Designing an antibody Fv against a Flavobterium DUF2442 protein

How can an antibody grip a surface where charged side chains, hydrophobic ones and exposed backbone lie side by side? This largely β-stranded site on a DUF2442 domain-containing protein from Flavobacterium poses that problem, since covering a polar group costs it its water. All structures and binding effects here are computed, not measured.

Target: MLKVTRIVEINQYTLTCEFDSGAVKKLDILPLIENQKHLNGVASLKNKTLFDQVAVGPMGEVFWPNIVNSKSGDVWNYDISPEYVFFHGSDID

Starting Fv: VH: EVQLVESGGGLVQPGGSLRLSCAASGFTFSLASIHWVRQAPGKGLEWVASIYISTDYISYADSVKGRFTISADTSKNTAYLQMNSLRAEDTAVYYCAREDYNYGSGGTLIGFAYWGQGTLVTVSS VL: DIQMTQSPSSLSASVGDRVTITCRASQSILSFFFAWYQQKPGKAPKLLIYSASNLQSGVPSRFSGSRSGTDFTLTISSLQPEDFATYYCQQIRSKSPYTFGQGTKVELK

Numbering is sequential along each chain. Each mutant is built on the reference, the best design so far, and its replacements are kept only if it becomes the new reference.

1. Heavy-chain Ser54 hydrogen-bonds to the backbone of target Val56, while its neighbor Thr55 only grazes the target. What do Ser54Met and Thr55Leu do? Result: The mutant is predicted to bind more tightly and becomes the reference. Met54 rests on target Gly57 and Pro58, and Leu55 on target Thr5 and Val56. Nonpolar contact apparently outweighs the lost hydrogen bond.

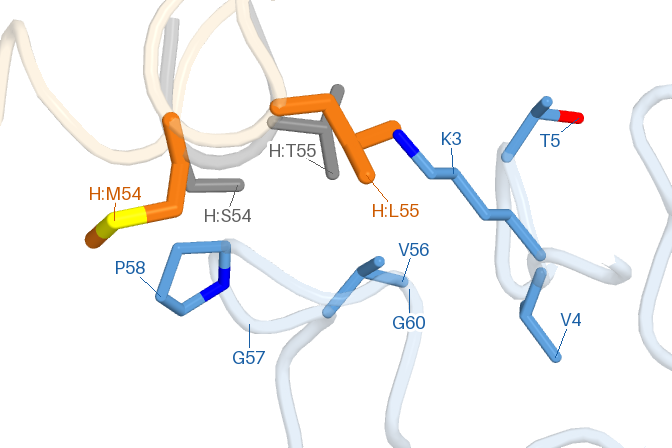
Heavy-chain Ser54Met and Thr55Leu (old side chains gray, new orange) beside target Thr5, Val56 and Pro58 (blue). The close-ups each come from a single predicted structure, whose polar contacts are dashed; only those that persist from model to model count as bonds in the text.

2. Heavy-chain Thr108 bonds to the target's Val8 backbone, and light-chain Phe33 covers target Val8, Glu18 and Val24. What follows from heavy-chain Thr108Lys and light-chain Phe33Tyr, with peripheral heavy-chain Gly106Tyr and light-chain Tyr98Glu? Result: The set is computed to be strongly unfavorable. Lys108 loses the backbone bond, and Tyr33 bonds to target Glu18 but leaves both valines, probably a poor trade.

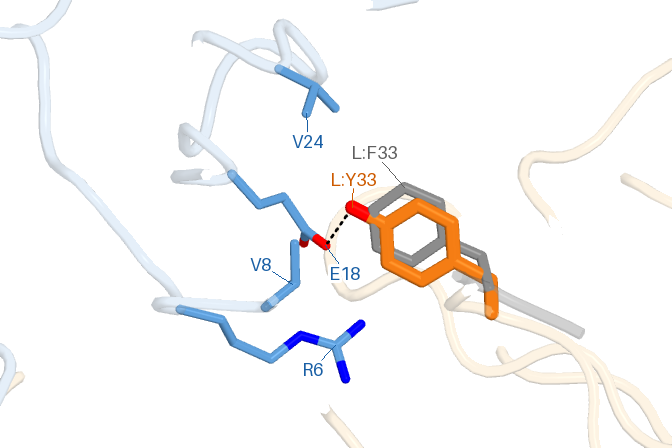
Light-chain Phe33Tyr beside target Val8, Glu18 and Val24.

3. Heavy-chain Tyr103 lies against target Ile10, which heavy-chain Gly106 just brushes. Do Tyr103Arg and Gly106Thr matter? Result: Predicted binding is about unchanged, and the reference stays. Arg103 exchanges packing for a hydrogen bond to the target's Asp52 backbone, perhaps an even swap, while Thr106 makes little contact.

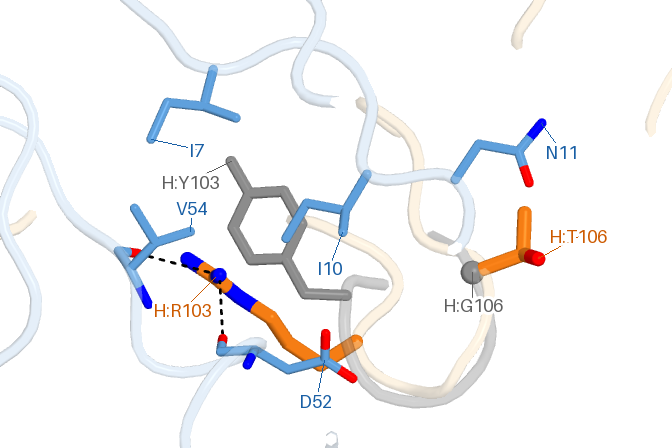
Heavy-chain Tyr103Arg and Gly106Thr near target Ile10, Asn11 and Asp52.

4. Heavy-chain Tyr57 contacts target Thr5 and Asp20, and light-chain Phe33 spans target Val8, Glu18 and Val24. How do Tyr57Thr and Phe33Leu fare? Result: The mutant is far inferior by the score. It yields no reliable pose, so a need for either ring is only an inference.

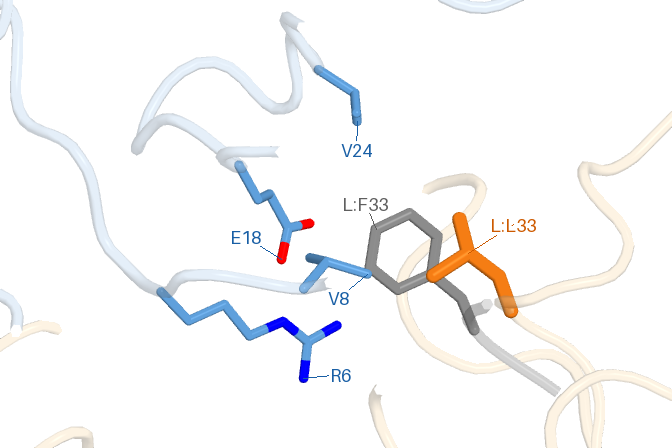
Light-chain Phe33Leu with target Val8, Glu18 and Val24.

5. Heavy-chain Leu55 meets target Thr5 and Val56, and light-chain Leu30 meets target Val24, Ile92 and Asp93. What about Leu55Thr with Leu30Gly? Result: This mutant is predicted to bind much more weakly. Thr55 merely skims the surface and Gly30 has no lasting contact, suggesting that lost hydrophobic burial is the cost.

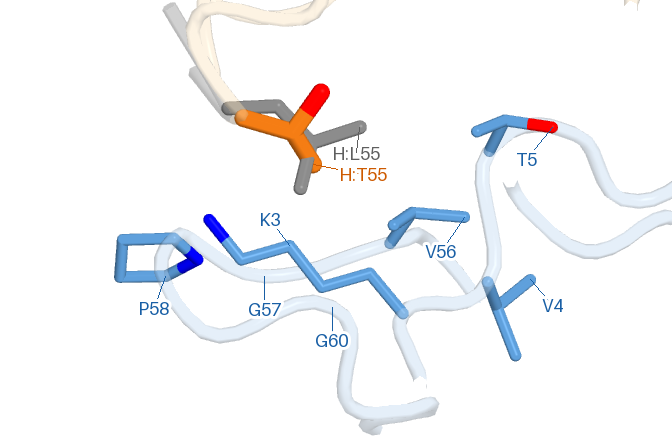
Heavy-chain Leu55Thr near target Thr5, Val56 and Pro58.

6. Heavy-chain Glu99 pairs with target Arg6, heavy-chain Thr108 bonds to target Val8, and light-chain Ser94 bonds to target Thr5 and Glu18. What comes of Glu99Met, Thr108Ile and Ser94Pro, plus heavy-chain Gly104Asn near target Asp52? Result: The combination is computed to be highly unfavorable. No trustworthy pose emerges, but removing a charge, two hydroxyls and a backbone NH plausibly strands polar partners.

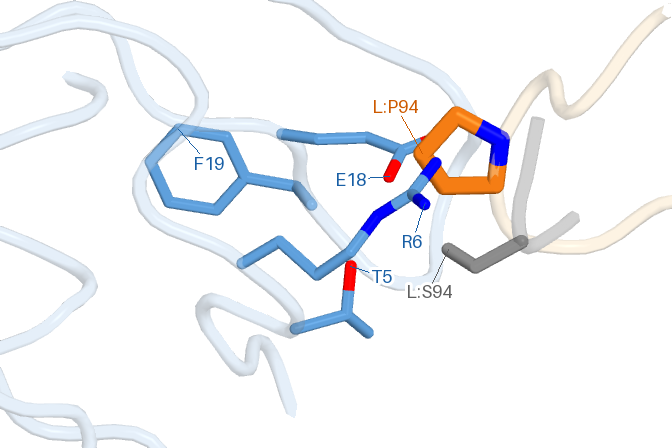
Light-chain Ser94Pro, laid onto the reference pose, near target Thr5 and Glu18.

7. Heavy-chain Leu31 grazes target Ala55 and Phe63, while heavy-chain Met54 covers target Gly57 and Pro58. How do Leu31Phe and Met54Ser compare? Result: By the score, the pair is inferior. Phe31 gains no firm contact and Ser54 keeps only target Pro58, so reduced coverage may be responsible.

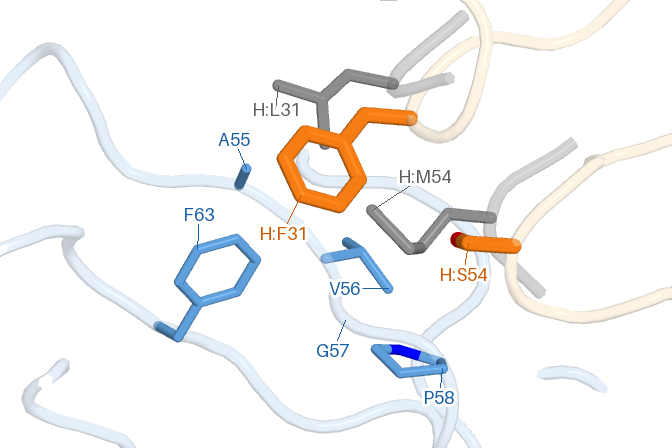
Heavy-chain Leu31Phe and Met54Ser near target Gly57, Pro58 and Phe63.

8. Heavy-chain Leu55 touches target Thr5 and Val56, and heavy-chain Tyr103 touches target Ile10. Light-chain Asn54 and Tyr98 make little or no contact. What happens with heavy-chain Leu55Ile and Tyr103Arg, plus light-chain Asn54Arg and Tyr98Gly? Result: The mutant is superior by the score and becomes the reference. Ile55 fits against target Thr5 and Pro58, Arg103 bonds to the target's Asp52 backbone, and Arg54 forms a salt bridge with target Glu9. The new charge pair may help, though no replacement is isolated.

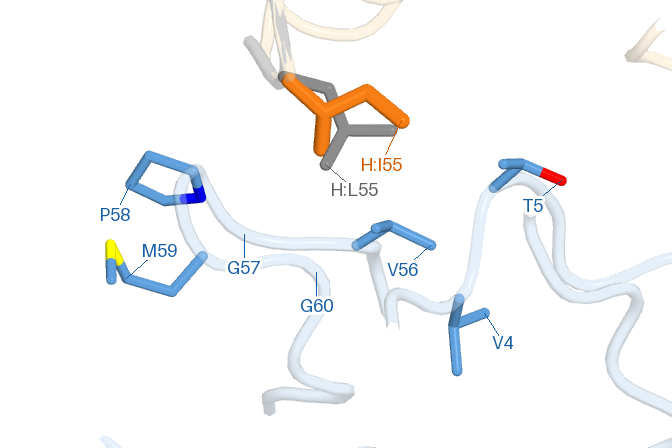
Heavy-chain Leu55Ile beside target Thr5, Val56 and Pro58.

9. Heavy-chain Met54 and Ile55 now share target Pro58. What if Met54Ser and Ile55Thr restore the starting pair? Result: The mutant is predicted to bind more weakly. Ser54 bonds to the target's Val56 backbone, and the Thr55 backbone to target Lys3. Again, packing seems worth more here than hydrogen bonding.

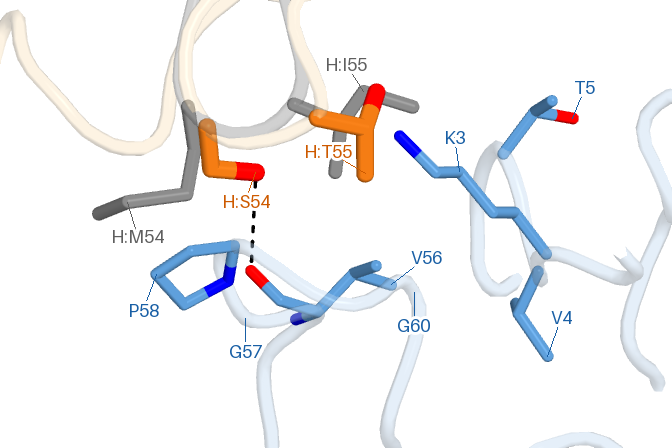
Heavy-chain Met54Ser and Ile55Thr near target Lys3, Val56 and Pro58.

10. Heavy-chain Ile55 contacts target Thr5 and Pro58, and heavy-chain Tyr101 skims target Ile7. Light-chain Phe32 covers target Val8 and Glu9, and the light-chain Ile92 backbone bonds to target Arg6. What do Ile55Ser, Tyr101Leu, Phe32Arg and Ile92Glu bring? Result: They are computed to be unfavorable. Leu101 gains hydrophobic contacts, Arg32 pairs with target Glu9, and Glu92 keeps the backbone bond. Packing lost at Ser55 may outweigh the gains.

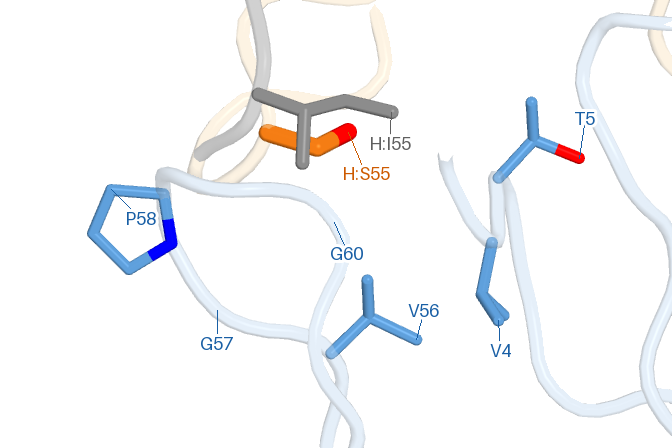
Heavy-chain Ile55Ser near target Thr5 and Pro58.

11. Heavy-chain Leu31 brushes target Ala55 and Val56, while light-chain Gly98 has no stable contact. What if Leu31Ser and Gly98Tyr accompany heavy-chain Met54Ser and Ile55Thr at target Pro58? Result: Much weaker binding is predicted. Ser54 and Thr55 give up their packing, Ser31 loses touch, and Tyr98 hardly reaches target Arg6. The drop exceeds that of mutant 9, suggesting a further cost from Leu31Ser, Gly98Tyr or both.

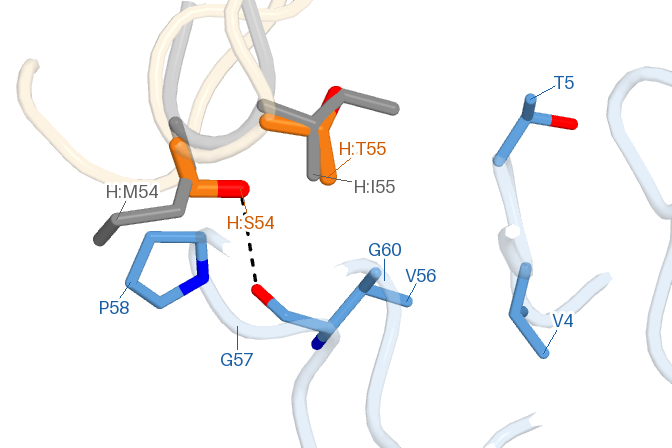
Heavy-chain Met54Ser and Ile55Thr beside target Val56, Gly57 and Pro58.

12. Heavy-chain Gly106 grazes target Ile10 and Asn11, and heavy-chain Gly107 shares a backbone hydrogen bond with that isoleucine. How do Gly106Thr and Gly107Trp fare? Result: The pair is computed to be favorable and enters the reference. Thr106 contacts target Glu9 and bonds to target Asn11. Trp107 keeps the backbone bond while covering target Ile10 and Asp52. Neighboring residues gain hydrogen bonds too, so replacing flexible glycines may settle the loop.

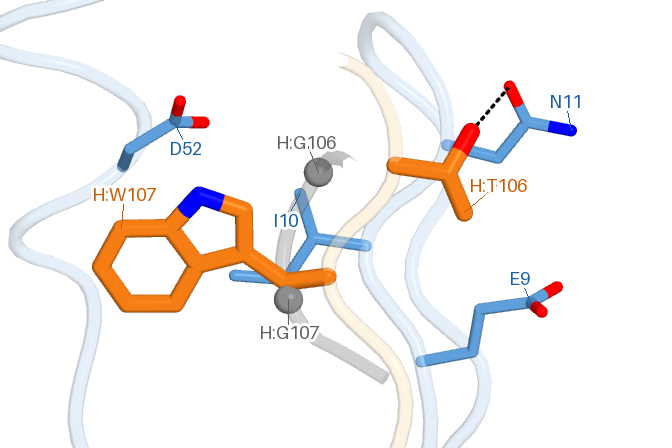
Heavy-chain Gly106Thr and Gly107Trp with target Glu9, Ile10, Asn11 and Asp52.

13. Heavy-chain Ile55 sits on target Thr5 and Pro58, and heavy-chain Thr106 on target Glu9 and Asn11. What follows Ile55Thr and Thr106Gly? Result: This mutant is inferior by the score. Both positions retain only glancing contact, and either loss could explain it.

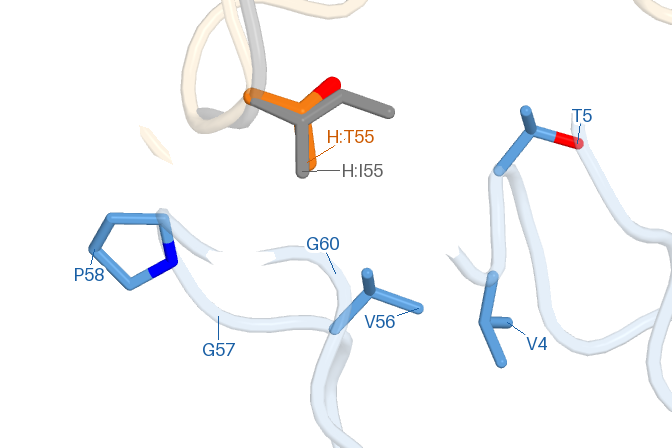
Heavy-chain Ile55Thr near target Thr5 and Pro58.

14. Heavy-chain Leu31 lightly touches target Ala55 and Val56, and light-chain Phe32 lies across target Val8 and Glu9. What of Leu31Val with Phe32His? Result: The Fv is predicted to bind more weakly. His32 keeps the packing and adds a bond to target Glu9, but Val31 loses contact and heavy-chain Thr106 releases target Asn11. The contacts point to no single cause.

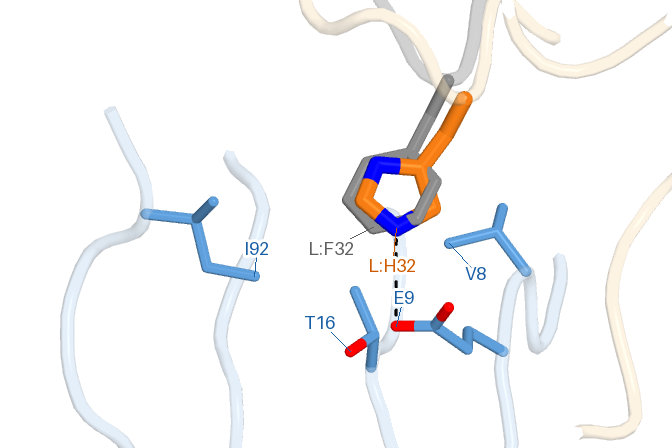
Light-chain Phe32His beside target Val8 and Glu9.

15. Light-chain Ile92 bonds through its backbone to target Arg6, and light-chain Ser94 bonds to target Thr5 and Glu18. What do Ile92Val and Ser94Asn change? Result: The replacements are computed to be unfavorable. Val92 keeps its bond. Asn94 reaches the target's Phe19 backbone but loses the side-chain bond to target Glu18, which may suit a compact hydroxyl better.

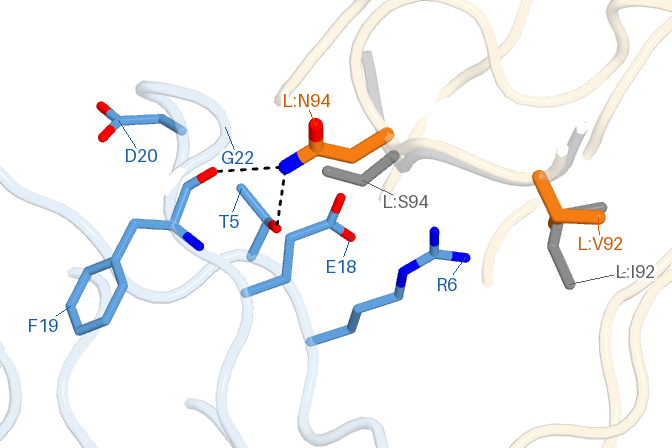
Light-chain Ile92Val and Ser94Asn near target Arg6, Glu18 and Phe19.

16. Heavy-chain Tyr57, Glu99, Thr106 and Leu109 engage target Asp20, Arg6, Asn11 and Val8, respectively. How do Tyr57Ser, Glu99Asp, Thr106Val and Leu109Gln perform? Result: By the score, the mutant is far inferior. Asp99 preserves the salt bridge, but the other three lose their firm contacts. Backbone bonds to target Val8 and Ile10 vanish, suggesting that the loop slips off the strand.

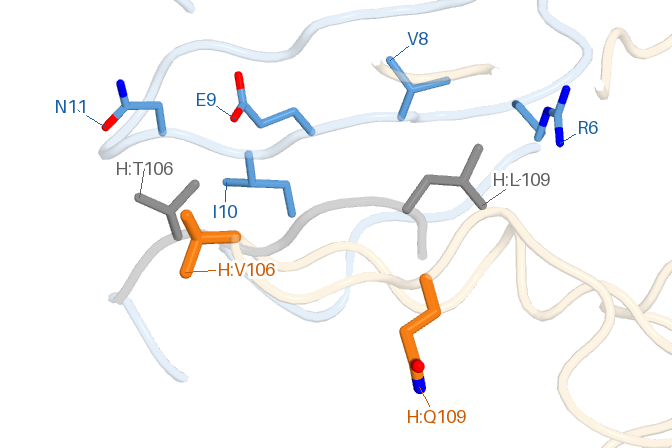
Heavy-chain Thr106Val and Leu109Gln near target Val8, Ile10 and Asn11.

17. Heavy-chain Ile55 rests on target Thr5 and Pro58, while light-chain Ser94 bonds to target Thr5 and Glu18. What do Ile55Val and Ser94Phe do? Result: The mutant is predicted to bind far more weakly. Val55 scarcely reaches the surface, and Phe94 covers both polar partners without side-chain hydrogen bonds, probably leaving them unsatisfied.

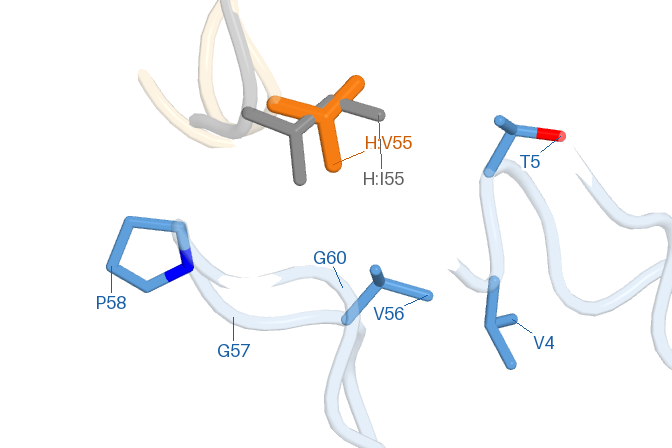
Heavy-chain Ile55Val beside target Thr5 and Pro58.

The best design is mutant 12, predicted to bind far more tightly than the start, with a confidently modelled interface. It carries heavy-chain Ser54Met, Thr55Ile, Tyr103Arg, Gly106Thr and Gly107Trp, plus light-chain Asn54Arg and Tyr98Gly.

Final Fv: VH: EVQLVESGGGLVQPGGSLRLSCAASGFTFSLASIHWVRQAPGKGLEWVASIYIMIDYISYADSVKGRFTISADTSKNTAYLQMNSLRAEDTAVYYCAREDYNRGSTWTLIGFAYWGQGTLVTVSS VL: DIQMTQSPSSLSASVGDRVTITCRASQSILSFFFAWYQQKPGKAPKLLIYSASRLQSGVPSRFSGSRSGTDFTLTISSLQPEDFATYYCQQIRSKSPGTFGQGTKVELK

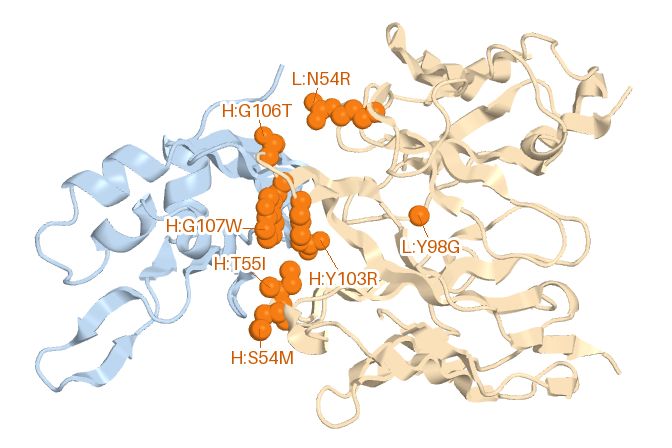
The final complex, with the target pale blue, the binder pale orange and side chains that differ from the start as orange spheres.

The predictions favor sizable nonpolar side chains at heavy-chain 54 and 55, such as methionine and isoleucine, over target Thr5, Gly57 and Pro58. They also favor a heavy-chain loop whose Trp107 and Leu109 combine packing with backbone bonds to target Ile10 and Val8, while its Thr106 reaches target Asn11. Target Arg6 is met by acidic heavy-chain Glu99, and target Thr5 and Glu18 by the small hydroxyl of light-chain Ser94. Heavy-chain Tyr57 and light-chain Leu30, Phe32 and Phe33 supply the surrounding aromatic and hydrophobic cover.

Because replacements come in groups, single-position preferences remain inferences. On that basis, the predictions disfavor small polar residues at heavy-chain 54 and 55, bulk or proline at light-chain 94, trimming the hydrophobic cover, and breaking the loop's backbone pairing with the target strand.